Substitutions in a minibinder against the putative N-acetyltransferase YvbK

The target is the putative N-acetyltransferase YvbK from Planctomycetota, possibly just one domain of it.

Target sequence: MTITTLMQYTIKLISHTQAPLDLLLEADPSVEKINAYLPHSHCYAAITSINQICGLYVLTPHSSNTIELMNLAVYPDHQKQGIGTTLLKHAIQTARSRHYHTLTLGTGIFGYQLPFYQSLGFTPTYSIPNYFLNHYSKIIYESGKQHHHMTCLSYSLE

Starting binder sequence: MDENVKEQLDMMEEFIKEFLESDDQEEVVEEFEEDMEEFVEENEITEEQTFEAIDELEARIKEAGLEKNPTVMEALYLIYLFFRHYFYYVKNQ

All structures and effects described here come from computer modelling, so they are predictions that no experiment has checked.

1. The first mutant carries E47->Q and D55->Q in binder helix 3, and is predicted to bind more weakly than the starting design. D55 hydrogen bonds to target S63 and S64, including the S64 backbone. Q55 keeps a bond to S64 and rests against N65, but loses the rest. A short carboxylate may fit this serine loop better, although the loss of E47's faint contact with target H40 could also matter. The starting design stays.

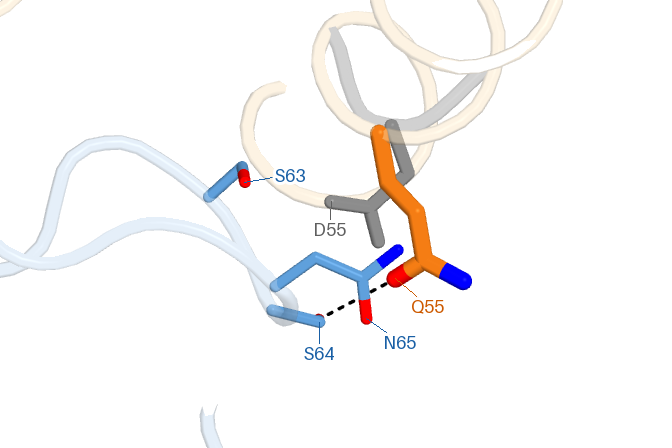
D55->Q beside target S63, S64 and N65, with the old side chain gray, the new one orange and the target residues blue. Each close-up shows one of several predicted models, with close polar atoms joined by dashes; some don't hold up in repeat predictions, and the text doesn't count them.

2. With F51->L and E58->D in helix 3, predicted binding is weaker than for the starting design. F51 covers target P61, H62 and S63, whereas leucine reaches only S63. E58 hydrogen bonds to target S63 and T66, and the shorter aspartate gives up T66. Either loss could be responsible, and neither substitution is kept.

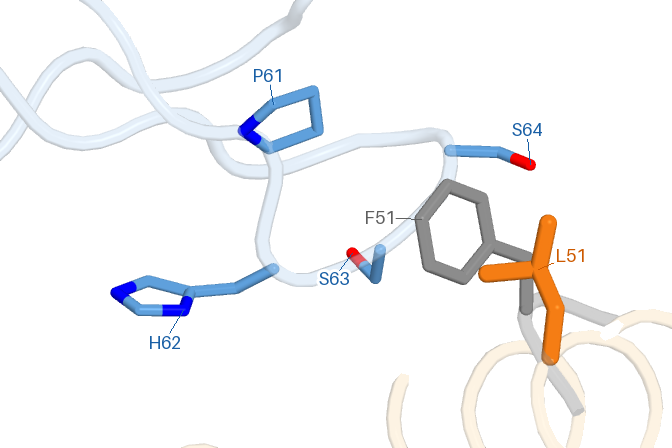
F51->L with target P61, H62, S63 and S64.

3. Combining E47->K in helix 3 with E74->Q in helix 4 is predicted to improve binding. Position 47 still only grazes target H40. E74 lies against target I128, while Q74 packs against Y126 and hydrogen bonds to the S127 backbone. An amide can donate a hydrogen bond where a carboxylate cannot, which may suit this strand, though its effect is not isolated. This mutant becomes the best design so far.

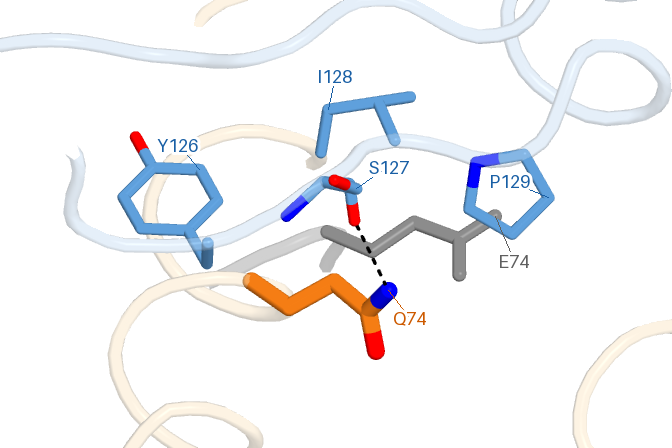
E74->Q with target Y126, S127, I128 and P129.

4. The next mutant has E33->D in helix 2, F51->R and K62->M in helix 3, and Y80->W in helix 4. It is expected to be a weaker binder and is dropped. M62 cannot form lysine's salt bridge with target E158, and R51 trades the ring's packing for a faint touch on target S64. D33 still hydrogen bonds to target H135 and Y136 but no longer packs against H135, while W80 keeps target H62 and T66. Several losses may add up here.

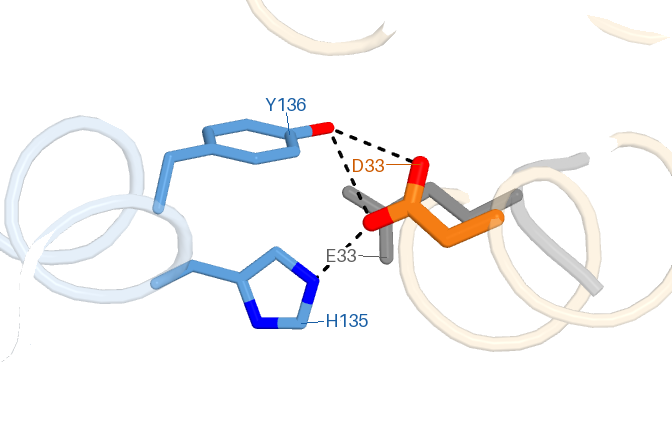
E33->D with target H135 and Y136.

5. Introducing K47->L in helix 3 and H85->E in helix 4 leaves predicted binding about the same. L47 has no lasting contact with the target. Position 85 exchanges packing and a backbone hydrogen bond at target Y136 for a salt bridge with target K33, perhaps an even trade. The best design so far is unchanged.

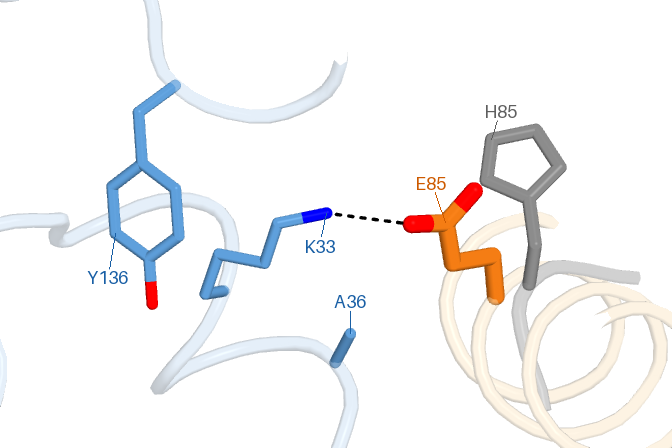
H85->E with target K33, A36 and Y136.

6. A mutant with E27->K and V40->W in helix 2, plus L78->Y and F82->A in helix 4, is predicted to bind more tightly. Positions 27 and 40 make no steady target contact before or after. Position 78 moves from target F132 to I128, and A82 gives up phenylalanine's packing against target Y136. Meanwhile, binder E58, L81 and R84 gain contacts with target N65, Y131 and H62, respectively, as E26 and V29 lose theirs. Helix 4 may be settling into a better fit, but no single substitution can be credited. All four are carried forward.

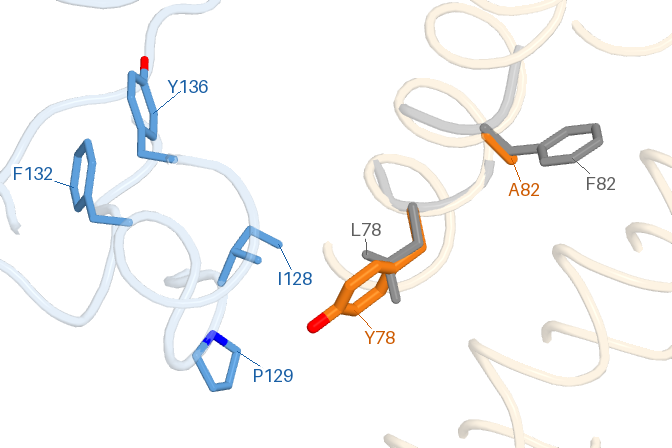
L78->Y and F82->A with target I128, P129, F132 and Y136.

7. Next come D55->E in helix 3 and P70->L, M73->P and Y89->V in helix 4. Predicted binding is much weaker, and the model cannot place the binder reliably, so the new contacts are unknown. Previously, D55 held target S64, P70 brushed T125 and Y126, M73 lay against Y126, and Y89 engaged E32 and A36. Proline lacks a backbone NH and could distort the helix at 73, but this is only one possible cause. The mutant is discarded.

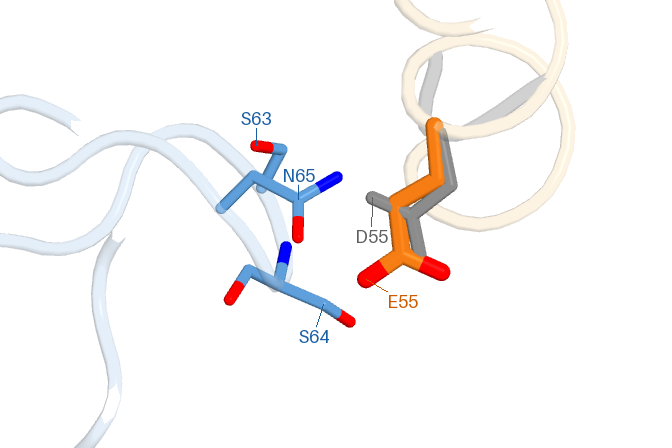
D55->E, with the mutant laid onto the earlier design's pose, beside target S63, S64 and N65.

8. The pair K47->Y in helix 3 and Y78->W in helix 4 is predicted to impair binding greatly. Y47 loses a marginal contact with target H40, and W78 packs against target I128 just as tyrosine does. These contacts do not explain so large a drop. Neither substitution is kept.

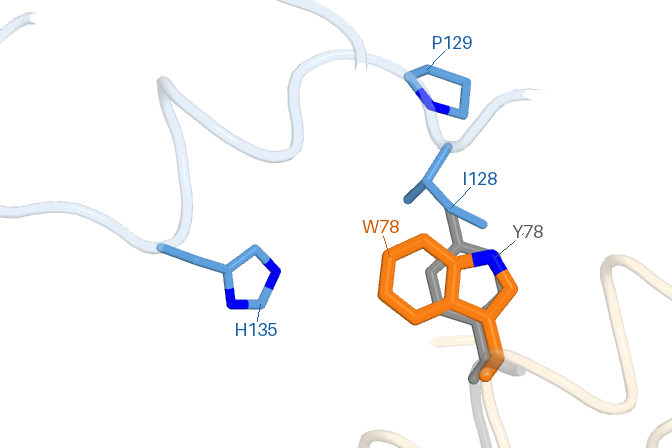
Y78->W with target I128, P129 and H135.

9. Changing the end of helix 4 with Y88->T and Y89->R gives what is expected to be a far weaker binder. T88 retains packing with target A36 and H40 and adds a hydrogen bond to the A36 backbone. R89 loses tyrosine's hydrogen bond to target E32 and its packing against E32 and A36. Despite its opposite charge, arginine forms no salt bridge with E32, suggesting that shape matters here. Both tyrosines stay.

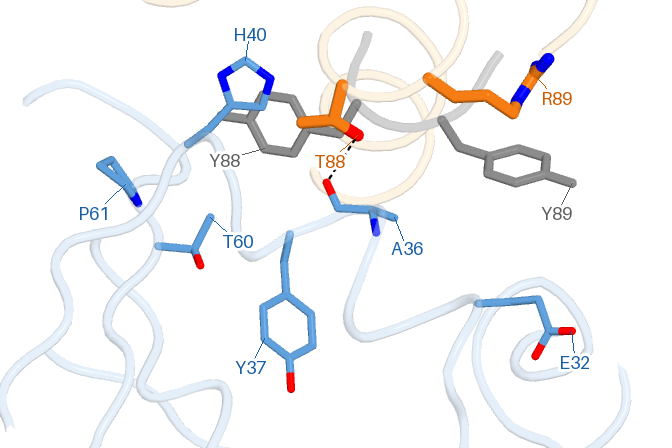
Y88->T and Y89->R with target E32, A36, Y37, H40, T60 and P61.

10. When D55->E in helix 3 accompanies L81->V in helix 4, predicted binding is much weaker. E55 keeps one hydrogen bond to target S64 but loses the backbone bond and the packing, so even with the charge preserved, extra length seems a poor fit. The shorter V81 leaves target Y131 and only skims H135. Both may contribute, and both are dropped.

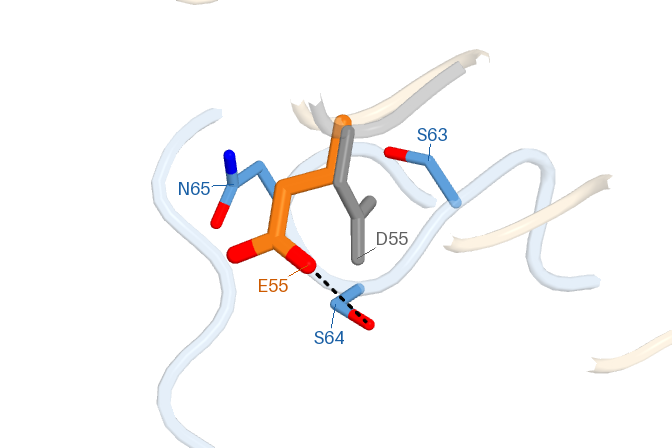
D55->E with target S63, S64 and N65.

11. With R84->Q and Y88->H in helix 4, the design is predicted to bind more weakly. R84 forms a salt bridge with target E68, packs against H62 and M70, and hydrogen bonds to H62. Neutral Q84 keeps only that hydrogen bond. Since H88 preserves the contacts with target A36 and H40, losing arginine is the likelier cause. The best design so far stands.

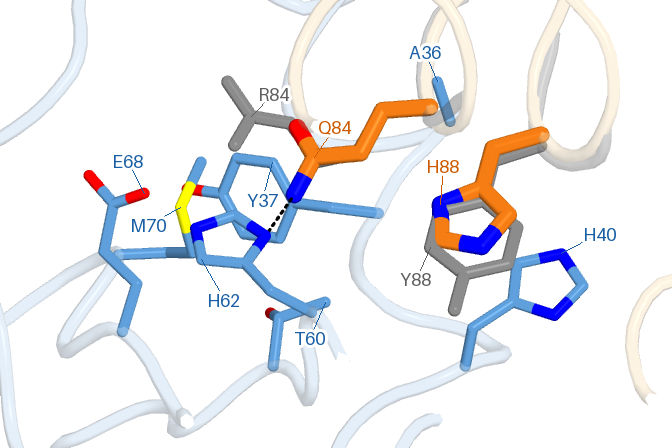
R84->Q and Y88->H with target A36, Y37, H40, T60, H62, E68 and M70.

12. This mutant pairs K62->R in helix 3 with L81->F in helix 4, and is expected to be a much weaker binder. R62 preserves the salt bridge with target E158. F81 packs against target H135 in place of Y131, and binder Y77 loses its hold on target E68. The bulkier ring may push helix 4 out of position. The pair is not retained.

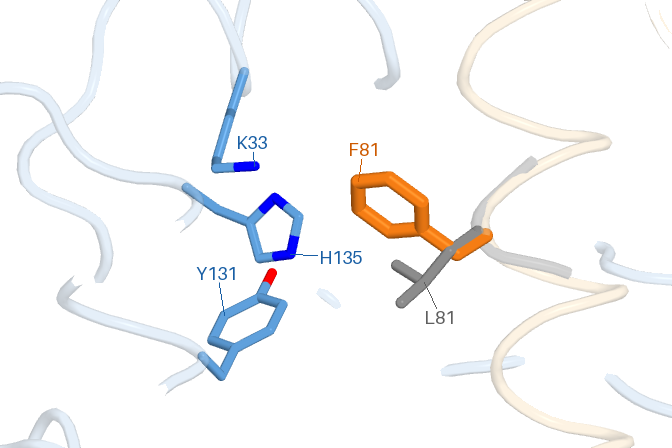
L81->F with target K33, Y131 and H135.

13. Together, Y78->F and R84->L in helix 4 are predicted to impair binding severely. F78 shifts from target I128 to F132. L84 still touches target H62 but loses the hydrogen bond, the M70 packing and the E68 salt bridge. Binder Y77 also lets go of E68, so this acid probably lacks the polar partners it needs. Y78 and R84 remain.

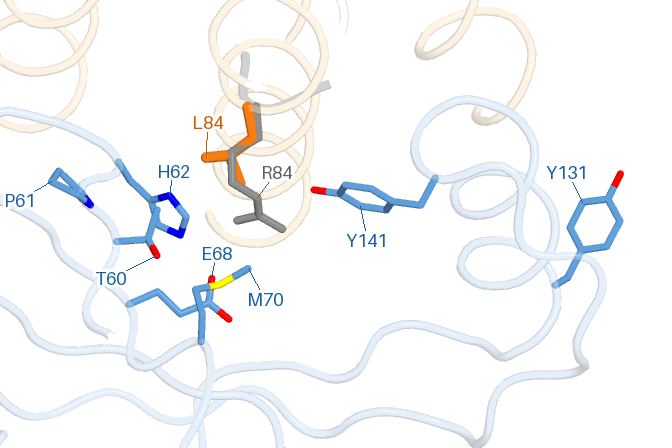
R84->L with target T60, P61, H62, E68, M70, Y131 and Y141.

14. For F51->I and K62->R in helix 3, predicted binding is stronger. I51 touches only target S63, as leucine did, so the ring's wider coverage appears dispensable. R62 keeps the salt bridge with target E158, and its guanidinium group, with more hydrogen bond donors than lysine, also engages target H101. That may explain the gain, and it points to L81->F as the trouble in mutant 12. This becomes the best design so far.

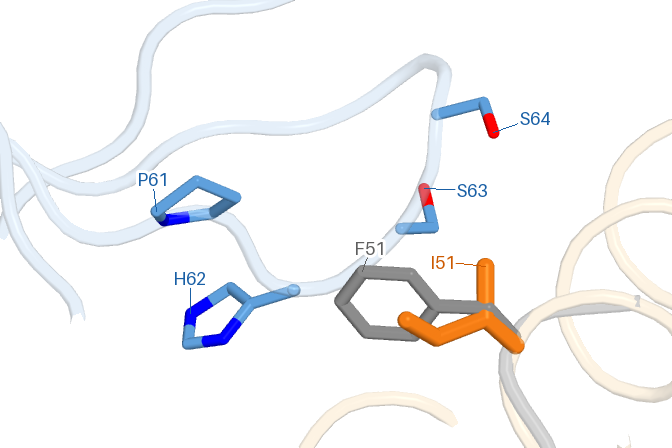
F51->I with target P61, H62, S63 and S64.

15. A mutant combining E26->S in helix 2, I54->N in helix 3, and P70->L and R84->Y in helix 4 is predicted to bind far more weakly. No trustworthy complex emerges. E26, I54 and P70 had only light contacts with the target, whereas R84 bridged to target E68. Losing that charge is a plausible cause, though P70->L also appears in mutant 7, which likewise could not be placed. None is kept.

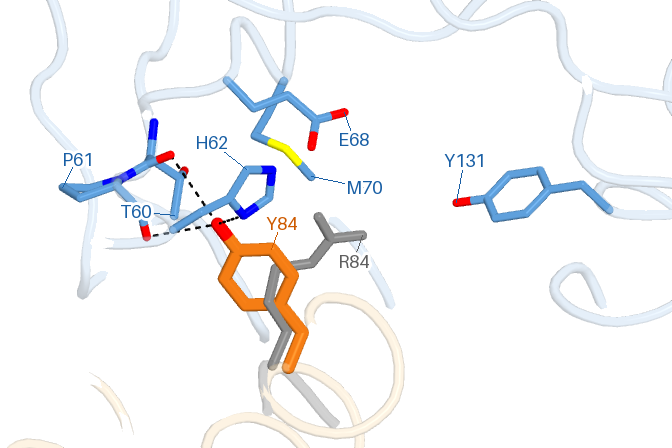
R84->Y with target T60, P61, H62, E68, M70 and Y131.

16. After E30->K in helix 2 and M73->Q in helix 4, predicted binding is essentially unchanged. Neither residue at 30 has a steady target contact. Q73 lies against target Y126 as methionine does, so a flexible chain of similar length seems sufficient. The best design so far stays.

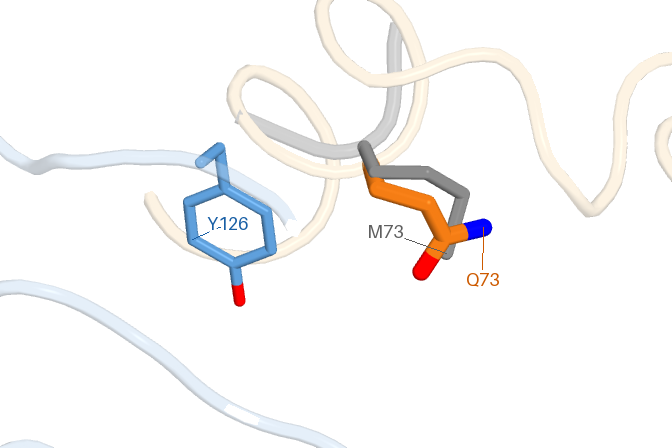
M73->Q with target Y126.

17. Pairing M73->Q with F83->V, both in helix 4, is predicted to impair binding. Q73 again packs against target Y126. V83 loses a slight contact with target H62, and neighbouring binder R84 stops packing there too. Given mutant 16, F83->V is the likelier cause, perhaps because the ring supports nearby side chains. The pair is dropped.

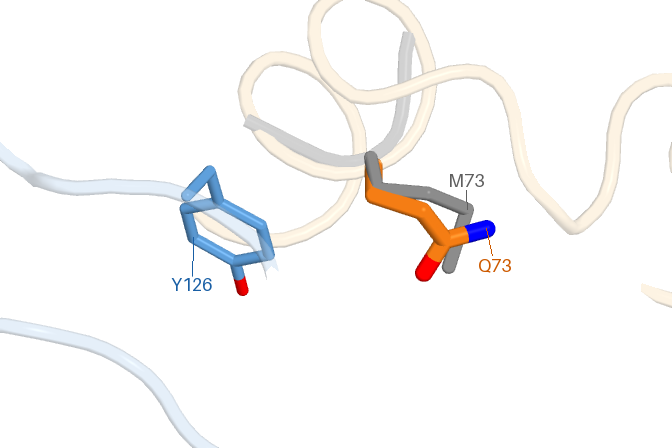
M73->Q beside target Y126.

The best design overall is mutant 14, which is predicted to bind far more tightly than the starting design and has a confidently modelled interface. It carries E27->K, V40->W, E47->K, F51->I, K62->R, E74->Q, L78->Y and F82->A.

Final binder sequence: MDENVKEQLDMMEEFIKEFLESDDQEKVVEEFEEDMEEFWEENEITKEQTIEAIDELEARIREAGLEKNPTVMQALYYIYLAFRHYFYYVKNQ

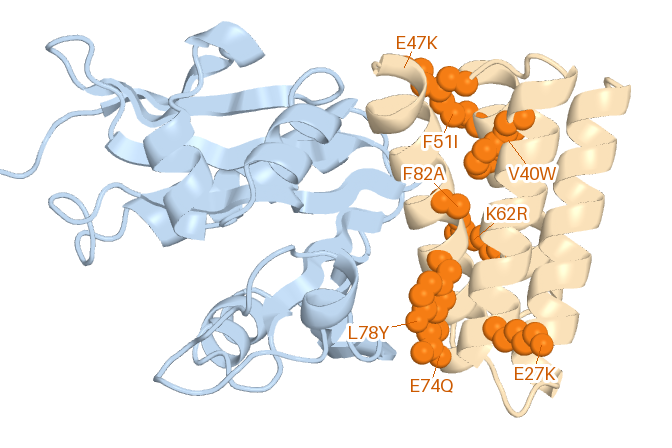
The whole final complex, with the target pale blue, the binder pale orange and side chains that differ from the start as orange spheres.

On binder helix 3, the predictions favor polar side chains of the right length: a short aspartate at 55 for target S64, a longer glutamate at 58 for target S63, N65 and T66, and arginine at 62 for target H101 and E158. Isoleucine suffices at 51.

On helix 4, they favor R84 and Y77 as charged and hydrogen-bonding partners for target E68, with Y80 against target H62 and T66. Methionine or glutamine at 73, Q74 and Y78 cover the target strand from Y126 to I128. A medium-sized leucine at 81 fits target Y131, and tyrosines at 88 and 89 meet target H40, E32 and A36.

The predictions argue against lengthening 55, shrinking or enlarging 81, removing the charge at 84, replacing the rings at 83 or 89, and placing proline at 73. Each of these was tried alongside other substitutions, so their individual effects remain inferences.